# Reshaping a minibinder against *Treponema pallidum* triosephosphate isomerase

The target was triosephosphate isomerase, a glycolytic enzyme, from *Treponema pallidum*. The site spanned several helices and neighboring loops.

Target sequence: MRGYFIAGNWKMHKTCAEAVALAQELVRELRGGPHTYMIAPSFTALDAVGKVLRGSNVLLGAQDVSSEEWGAHTGEVSVLQLEDLGVQVVIVGHSERRHGRGENDKLINQKVRRVLESGLRVILCVGERLQEYEAGCTNEVVGTQVRAGMADVCGSLMHNVTVAYEPVWAIGTGKTATPAQANAVHAHIRSVVREMYGAAIAEALCIQYGGSMKAENARALLAEEHIDGGLIGGASLEAASFVPIARSV

Starting binder, 69 residues: SLKEEVKARGEEKVRENPGKSVVEIVSEEFRKVKEEAERLGISPEEMLEIEAEVFEALKRYRAELRRAQ

Co-folded model of the target and the binder:
């Protein structure tokens, strides 16, 4: 049976001191919780937060990684550097990178393969933009992104893959899909994975909702058959908003 | 065995393609043997185990080749 995976993406927030303070609070509040928990601070706070999370039930995530293994790539961060800091999960293909930094499916797939080759877990982000949603193309767009992002990923590595569905029109706006709308897209993602890898892998796949999840809607979203967690932005920036989401199920 | 055949071909590809990821090599080589595995009656679960073993073996092999330089 799939467990819940509740992940906080802090994006470009927090100084090191602020990140440490929130991490300490979350370790206390989530101790003994039944689910998988993760926080992803900015690169500048990974070492400090990683030390706080050591020995806890909260995973350390990174918000991005280079597709390159190492070398003369000024400004990039390698999977080797992340692993050295205790990173266990890497977010790849977040909408802010797809659309704000122009990352295409080929690059995203290279990052996915790099992360998986090193033995780390990956969260592959997918999602349609507003125009695609309004045109009725959600399933086609999301299915294409899943297939392209997982190109050449063999089935034995799929236990390290999580997919996050981010309806781009909902990210950071306070708007969100209804539970039924989100569940239908999650079910489609699972069907694409079933076609690629078979039923056993598809049924085990964790699929997170990455639109606006808040204390008020988390239980309804997480009650849906195909919603296995959240990739949470704004509500992850304070324990008072994140902990009620994590405890809603 | 199928595992030994795929591992041997994978090692050859690792030697010939030092810049190609082990993930990609494994994906390519296992696609080539999909029909043979079905004819031999190898279950999907057994294939995943074989894939995992070959993947780890090829990672070790690449590391060994790099250390020998």
């Amino acid at each position: 049976m799939r467990g819940y995976f509740i992940a906080g993406n802090w994006k470009m927030h927090k100084t090191c001191a602020e990140a440490v303070a929130l991490a300490q609070e979350l370790v206390r509040e989530l101790r003994g919780g039944p689910h998988t928990y993760m926080i992803a601070p900015s690169f500048t706070a990974l070492d400090a937060v990683g030390k706080v999370l050591r020995g806890s039930n909260v995973l350390l995530g990174a918000q991005d990684v280079s597709s390159e293994e190492w070398g003369a790539h000024t400004g990039e961060v390698s999977v080797l550097q992340l692993e050295d800091l205790g990173v266990q999960v890497v977010i790849v293909g977040h909408s802010e990178r797809r659309h704000g930094r122009g990352e295409n499916d080929k690059l995203i797939n290279q990052k996915v393969r790099r992360v998986l080759e090193s033995g780390l877990r990956v969260i592959l982000c997918v999602g349609e933009r507003l125009q695609e949603y309004e045109a009725g193309c959600t399933n086609e767009v999301v299915g294409t992104q899943v297939r392209a992002g997982m190109a050449d990923v063999c089935g034995s590595l799929m236990h390290n893959v999580t997919v996050a569905y981010e309806p781009v029109w909902a990210i950071g706006t306070g708007k969100t899909a209804t539970p039924a709308q989100a569940n239908a897209v999650h079910a489609h993602i699972r069907s694409v994975v079933r076609e690629m890898y078979g039923a056993a892998i598809a049924e085990a796949l964790c699929i997170q909702y990455g639109g606006s999840m808040k204390a008020e809607n988390a239980r309804a979203l997480l009650a849906e058959e195909h919603i296995d967690g959240g990739l949470i932005g704004g509500a992850s920036l304070e324990a008072a908003s994140f902990v009620p989401i994590a405890r809603s199920v | 065995s199928l595992k030994e055949e795929v591992k041997a071909r994978g090692e050859e590809k690792v030697r010939e393609n030092p810049g190609k990821s082990v993930v990609e090599i494994v994906s390519e080589e296992f696609r080539k043997v999909k029909e043979e595995a079905e004819r031999l009656g190898i279950s999907p679960e057994e294939m995943l185990e074989i894939e995992a073993e070959v993947f780890e073996a090829l990672k070790r092999y690449r590391a060994e080749l790099r250390r020998a330089q």

On the target, the site comprised Glu69, a helical stretch from Arg113 to Ser118, a loop and helix running from Asp152 to Leu157, and Ile201. All lower-numbered residues below belong to the binder. Every structure and change in binding described here was predicted by computation, and none was measured.

Each mutant was built from and compared with the best design so far, called the reference.

## Glu24Gln/Glu28Gln/Met47Phe

These swaps removed two negative charges from helix 2 and added an aromatic ring to helix 3. The old residues had no assignable contacts, because the starting binder could not be placed reliably.

Predicted engagement improved, and the mutant became the reference. Gln24 lay against target Arg113 and Asp152, and both glutamines hydrogen-bonded to Asp152, while Phe47 made no lasting contact. Amides can donate hydrogen bonds to a carboxylate that would repel glutamate, which may have helped, although no swap was tested alone.

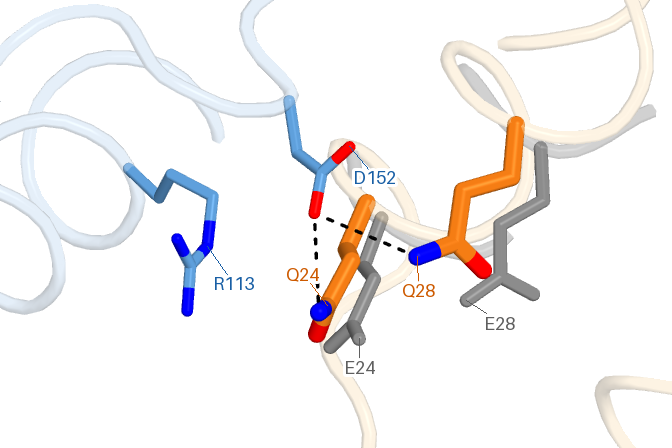
Glu24Gln/Glu28Gln by target Arg113 and Asp152, with old side chains gray, new ones orange and target residues blue. Here and below, any dashes link polar atoms that lie close in one sampled model; the discussion ignores those that don't recur across predictions.

## Ser21Val/Gln24Tyr/Leu48Asn

Ser21, in a loop, grazed target Arg113 and Glu117. Gln24 touched Arg113 and Asp152, and Leu48 on helix 3 rested against Gly155 and Ile201.

The computed verdict was strongly unfavorable, and no reliable bound arrangement remained. Losing the amide at 24 or the nonpolar contact at 48 could have been responsible.

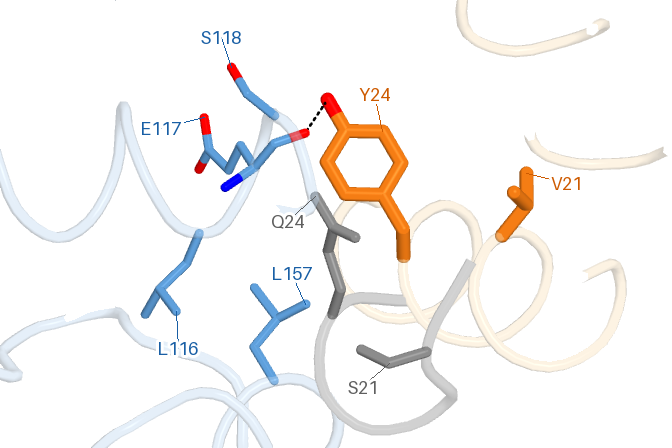
Ser21Val/Gln24Tyr by target Leu116, Glu117 and Leu157, with the old binder laid onto the new pose.

## Glu51Tyr/Ala52Gln/Arg66His

On helix 3, Glu51 hydrogen-bonded to the backbone of target Gly155 and Ser156 and to the Ser156 hydroxyl. Ala52 brushed Ser156, and Arg66 formed a salt bridge with target Glu69.

The expected effect on affinity was severely detrimental, leaving the binder's placement uncertain. Tyrosine probably could not replace a carboxylate that accepted several hydrogen bonds, and histidine is shorter than arginine and usually uncharged.

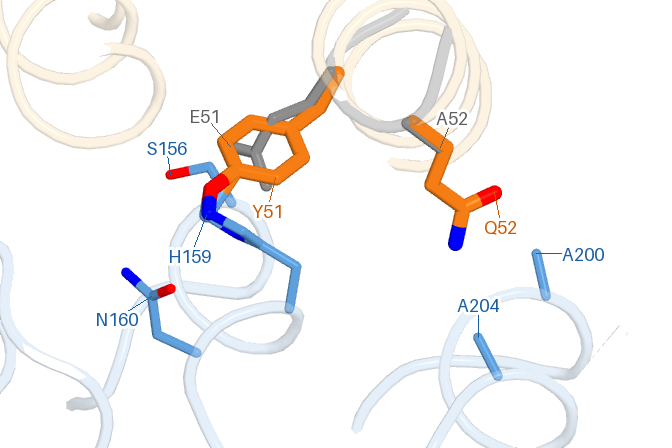
Glu51Tyr/Ala52Gln by target Ser156, His159 and Asn160, with the old binder overlaid on the new pose.

## Ser27Lys/Lys59Asp/Arg66Asn

Ser27 on helix 2 sat against target Asp152 and Cys154. On helix 3, Lys59 hydrogen-bonded to the Glu117 backbone, and Arg66 paired with Glu69.

This mutant was predicted to be a far weaker binder than the reference, with no dependable pose. Lysine may have crowded the target loop, while helix 3 lost two positive charges near acidic partners.

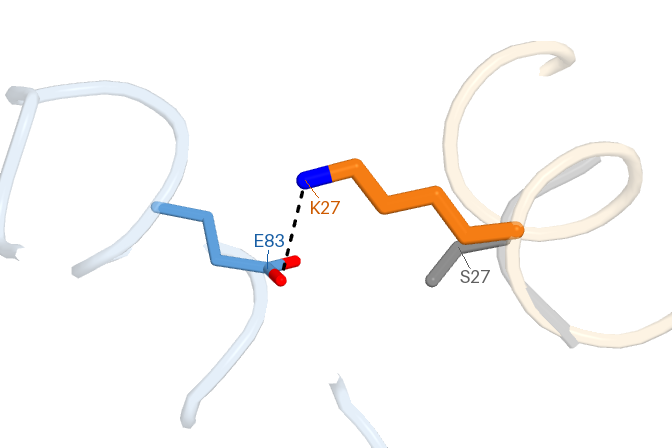
Ser27Lys by target Glu83, with the old binder superimposed on the new pose.

## Gln28Glu/Glu36Arg/Leu48Ile

Gln28 hydrogen-bonded to target Asp152, Glu36 on helix 2 had no steady partner, and Leu48 touched Gly155 and Ile201.

In modelled binding, the reference held a large advantage, and the mutant could not be placed confidently. Isoleucine branches closer to the backbone than leucine and may have fitted poorly, though the two charge changes clouded that reading.

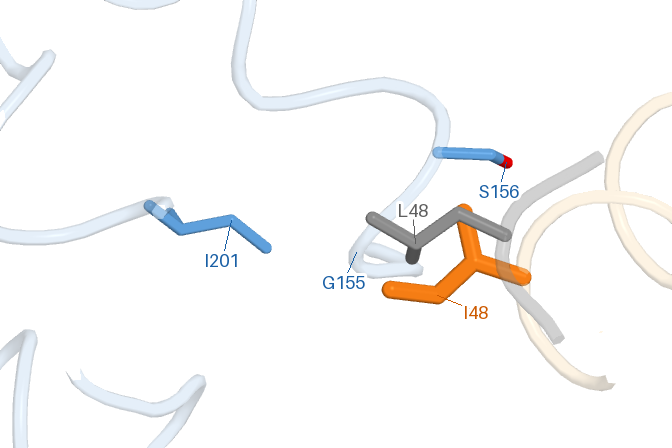
Leu48Ile by target Gly155, Ser156 and Ile201.

## Val6Thr/Asn17His/Ser43Thr

Val6 lay in helix 1, and Asn17 and Ser43 in loops. None touched the target consistently.

Predicted engagement improved, making this mutant the reference. The new residues made no steady contacts either, so the interface did not explain the gain.

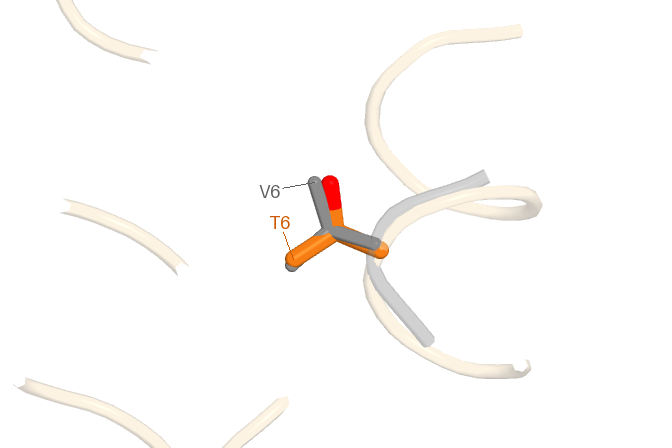
Val6Thr, with no target residue close enough to draw.

## Thr6Val/Glu36Arg/Thr43Ser

Two reversions accompanied a charge reversal on helix 2, all at positions without a regular target partner.

The computed verdict was unfavorable. The swapped residues still made no lasting contact. Elsewhere, Ser21 and Gln24 gained hydrogen bonds to target Arg113, while Val22 lost its packing against Glu117 and Gln24 against Arg113. Any effect was presumably indirect.

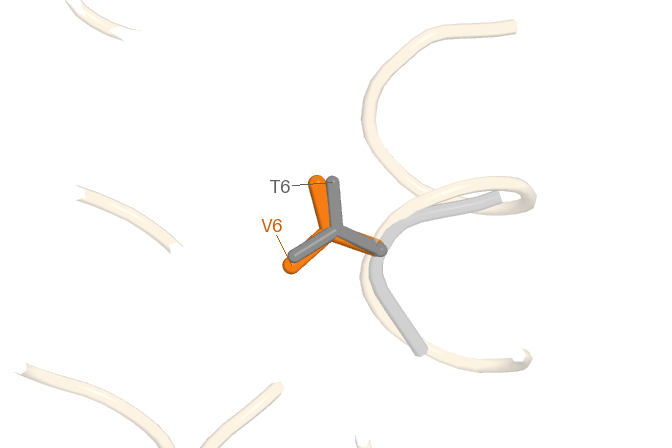
Thr6Val, with no target residue within drawing range.

## Ser21Asp/Gln28Glu

Ser21 only skimmed target Arg113 and Glu117, whereas Gln28 hydrogen-bonded to Asp152.

The expected effect on affinity was slightly beneficial, and both swaps were carried forward. Asp21 nestled against Arg113 and formed a salt bridge with it, but also approached the like-charged Glu117. Glu28 had no steady contact, and Ser27 no longer leaned on Cys154. The new ion pair may have narrowly outweighed these costs.

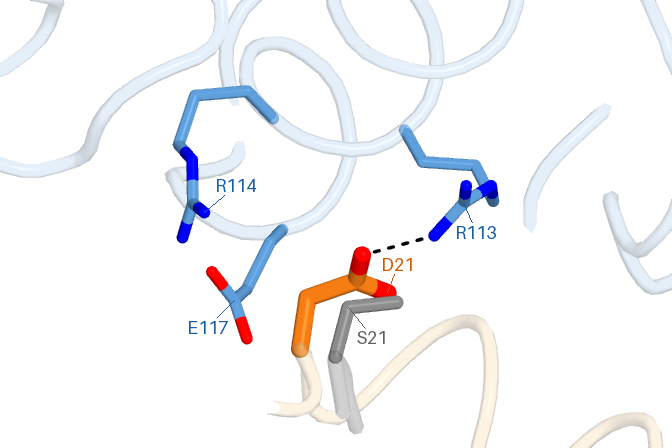
Ser21Asp by target Arg113, Arg114 and Glu117.

## Asp21Ser/Ser27Ala/Glu38Ala

Asp21 paired with target Arg113, and Ser27 now hydrogen-bonded to Asp152. Glu38 on helix 2 had no regular partner.

The mutant was predicted to bind far more weakly than the reference. Ser21 made only glancing contacts, Ala27 touched Asp152 without the hydrogen bond, and Gln24 stopped packing against Arg113. Losing two polar links together probably contributed.

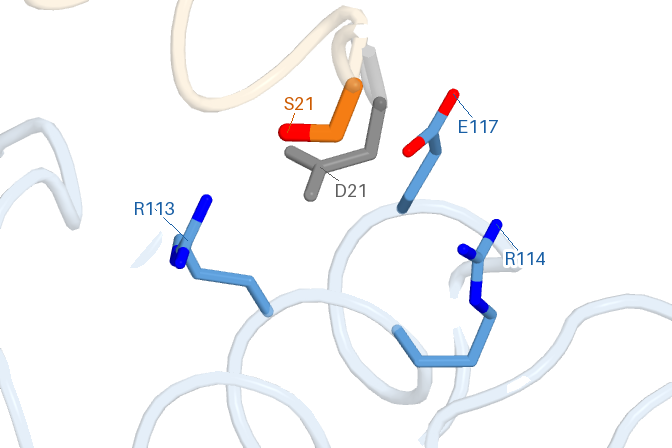
Asp21Ser by target Arg113, Arg114 and Glu117.

## Ser27Tyr/Leu48His/Arg66Asn

Ser27 bonded to target Asp152, Leu48 lay against Gly155 and Ile201, and Arg66 bridged to Glu69.

The modelled advantage lay heavily with the reference, and no trustworthy pose emerged. Bulk at 27, polarity at 48 and lost charge at 66 were all plausible causes.

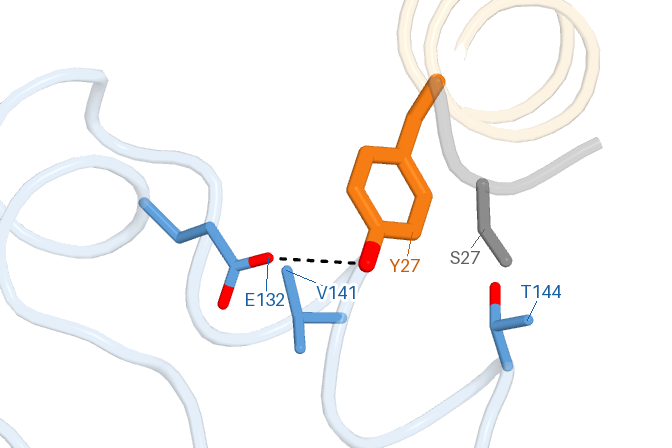
Ser27Tyr by target Glu132, Val141 and Thr144, with the old binder laid onto the new pose.

## Asp21Tyr/Arg62Asn/Arg66Lys

Each old residue formed a salt bridge: Asp21 with target Arg113, Arg62 on helix 3 with Glu117, and Arg66 with Glu69.

Predicted engagement fell sharply, and the binder had no settled position. Only the lysine preserved its predecessor's charge, suggesting that lost ion pairs mattered.

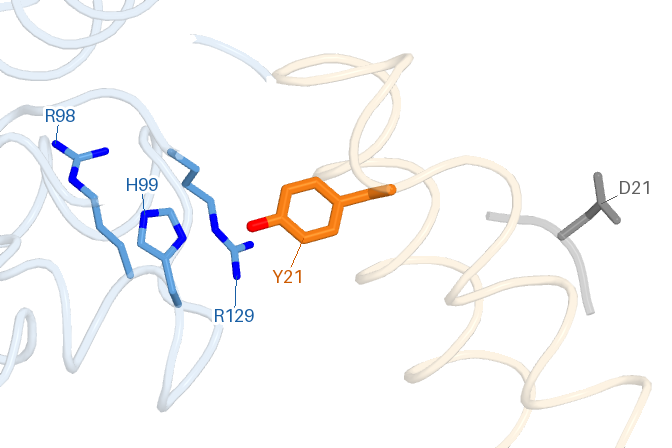
Asp21Tyr by target Arg98, His99 and Arg129, with the old binder overlaid on the new pose.

## Asp21Ser/Ser27His

Asp21 held target Arg113, while Ser27 fitted against Asp152.

The computed verdict was strongly unfavorable, with no reliable contacts left to inspect. Serine gave up the charge at 21, and a histidine ring may have been too large beside the target loop.

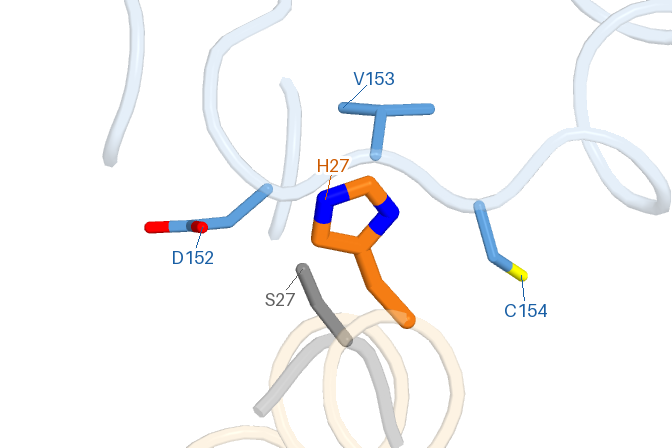
Ser27His by target Asp152, Val153 and Cys154.

## Val23Ser/Ser27Ala/Lys59Arg

Val23 on helix 2 was tucked among target Arg113, Glu117 and Leu157. Ser27 bonded to Asp152, and Lys59 to the Glu117 backbone.

The expected effect on affinity was severely detrimental. Ser23 kept only Arg113, Ala27 lost the hydrogen bond, and Gln24 and Leu48 lost their packing. Arg59 retained the backbone bond and leaned on Glu117, while Phe55 reached Cys154 and Glu56 bonded to Ser156. These gains apparently could not offset the losses.

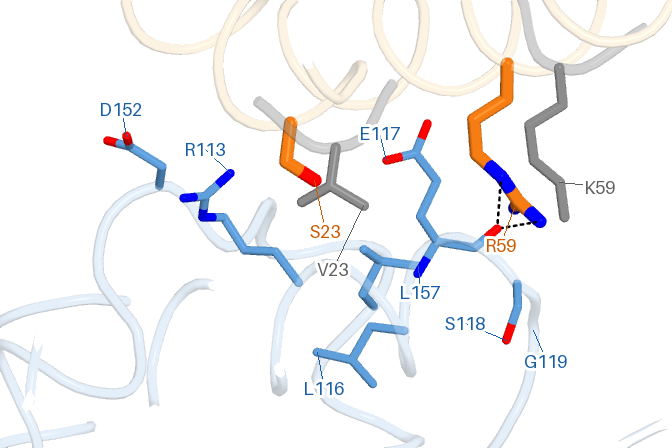
Val23Ser/Lys59Arg by target Arg113, Glu117 and Leu157.

## Gln24Asp/Glu51Asn/Arg62Lys

Gln24 rested on target Arg113, Glu51 bonded to Gly155 and Ser156, and Arg62 paired with Glu117.

This mutant was predicted to be a much weaker binder and lacked a convincing pose. All three side chains became shorter and may have fallen short of their partners, and position 24 also regained a negative charge.

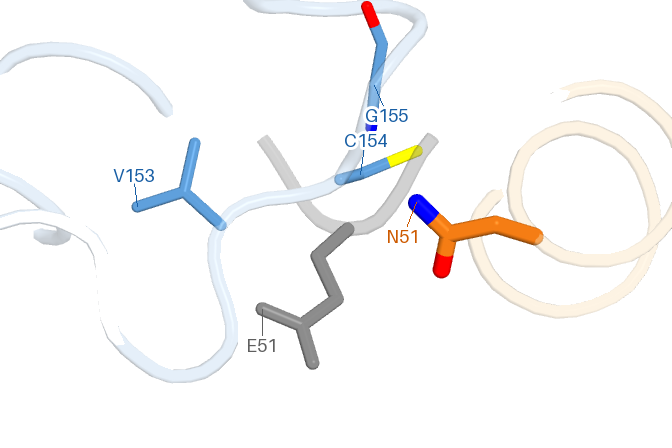
Glu51Asn by target Val153, Cys154 and Gly155, with the old binder superimposed on the new pose.

## Asp21His/Glu51Val/Ala52Ser

Asp21 bridged to target Arg113, Glu51 bonded to Gly155 and Ser156, and Ala52 lightly touched Ser156.

Modelled binding favored the reference by a wide margin, and the mutant's placement was unresolved. Removing two interacting carboxylates was a likely cause, since a valine side chain cannot hydrogen-bond and histidine offers arginine no negative charge.

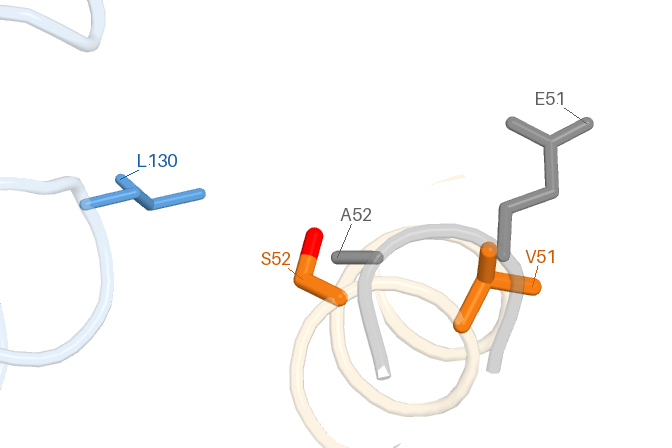
Glu51Val/Ala52Ser by target Leu130, with the old binder laid onto the new pose.

## Gln24Asn/Arg62Tyr

Gln24 lay along target Arg113, and Arg62 formed an ion pair with Glu117.

Predicted engagement was greatly reduced, without a dependable pose. Asparagine kept the amide but shortened its reach, while tyrosine removed the charge. Either could have accounted for the decline.

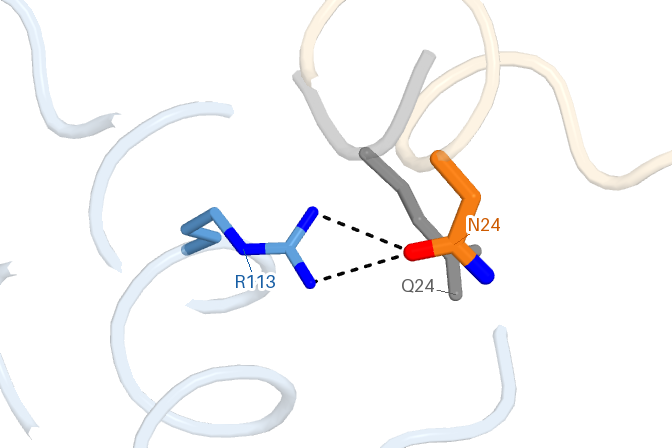
Gln24Asn by target Arg113.

## Asp21Ser/Val22Ile/Val23Thr

Around the start of helix 2, Asp21 paired with target Arg113, the Val22 backbone bonded to Glu117, and Val23 touched both of these and Leu157.

The computed verdict was unfavorable. Ser21 hydrogen-bonded to Arg113, Ile22 added packing against Glu117, and Ser27 regained Cys154. However, Thr23 and Gln24 no longer rested on Arg113, and Arg31 lost its salt bridge to Asp152. The added contacts seemed a poor exchange for two ion pairs and the packing around Arg113.

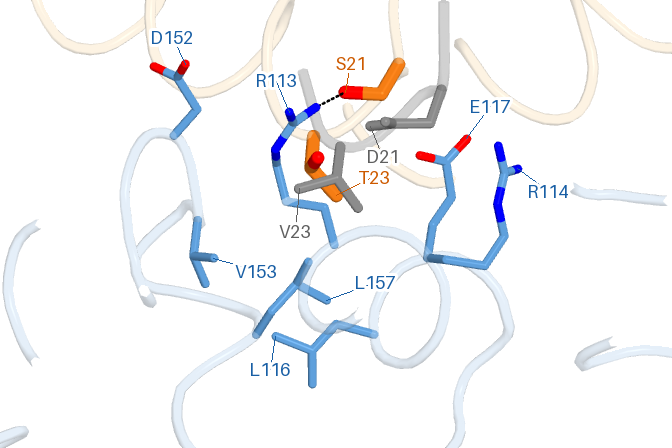
Asp21Ser/Val23Thr by target Arg113, Glu117 and Leu157.

## Glu38Lys/Pro44Asp

Neither Glu38 on helix 2 nor Pro44 at the start of helix 3 made steady target contact.

The expected effect on affinity was severely detrimental, and the binder could no longer be placed reliably. Contacts offered no explanation, though the binder's own fold may have been disturbed.

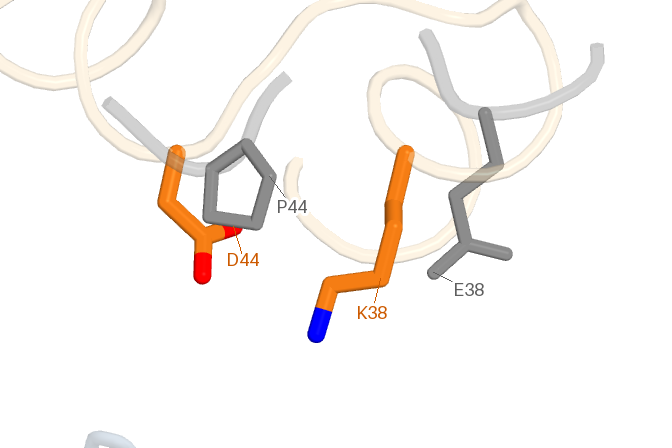
Glu38Lys/Pro44Asp, with no target residue near enough to show.

## Thr6Val/Asp21Ser/Gln24Glu

Thr6 had no regular partner, whereas Asp21 and Gln24 both touched target Arg113.

The mutant was predicted to bind far more weakly than the reference. Ser21 merely grazed the target, and Glu24 formed a salt bridge with Arg113 but lay close to Asp152. Repulsion there may have made 24 a poorer place than 21 for a negative charge.

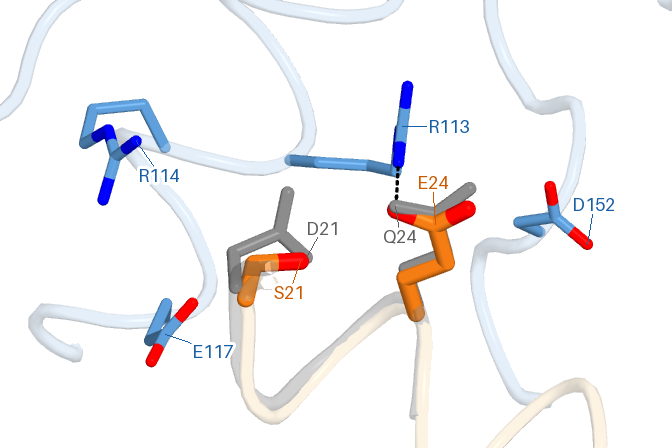
Asp21Ser/Gln24Glu by target Arg113, Glu117 and Asp152.

## The final design and what the target favored

The best design was the reference established by Ser21Asp/Gln28Glu.

Final sequence: SLKEETKARGEEKVREHPGKDVVQIVSEEFRKVKEEAERLGITPEEFLEIEAEVFEALKRYRAELRRAQ

It carried Val6Thr/Asn17His/Ser21Asp/Glu24Gln/Ser43Thr/Met47Phe, position 28 having returned to glutamate. Its predicted binding was far better than that of the starting binder, with moderate confidence in the interface.

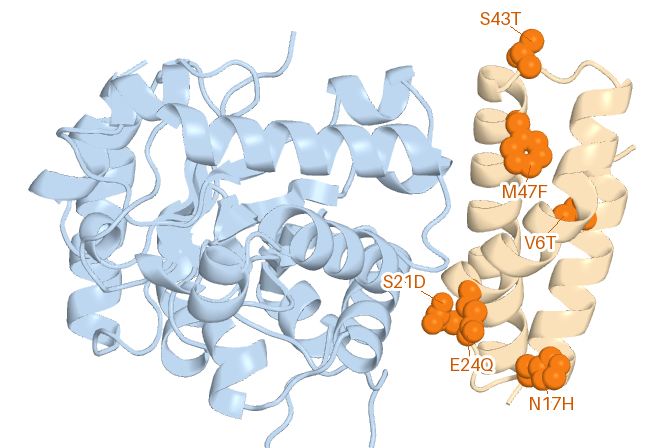
The final complex, with the target pale blue, the binder pale orange and side chains that differ from the start as orange spheres.

In and just before helix 2, the predictions favored aspartate at 21 for target Arg113, nonpolar valine at 23 against Arg113, Glu117 and Leu157, and neutral glutamine at 24. A small hydroxyl side chain at 27 and the positive Arg31 served target Asp152, while the Val22 backbone bonded to Glu117 and Val26 covered Cys154.

On helix 3, they favored leucine at 48 against target Gly155 and Ile201, and glutamate at 51 to accept hydrogen bonds from Gly155 and Ser156. Phe55 lay against Glu117 and Leu157, and the long, basic Lys59, Arg62 and Arg66 reached the Glu117 backbone, its carboxylate and Glu69, respectively.

The predictions disfavored mutants with bulk at 27, negative charge at 24, polar residues at 23 or 48, or replacements for Glu51 and the arginines at 62 and 66. Positions without target contacts were not automatically safe to change. Because swaps always came in groups, and positions 26, 31 and 55 were never varied, these preferences remained inferences.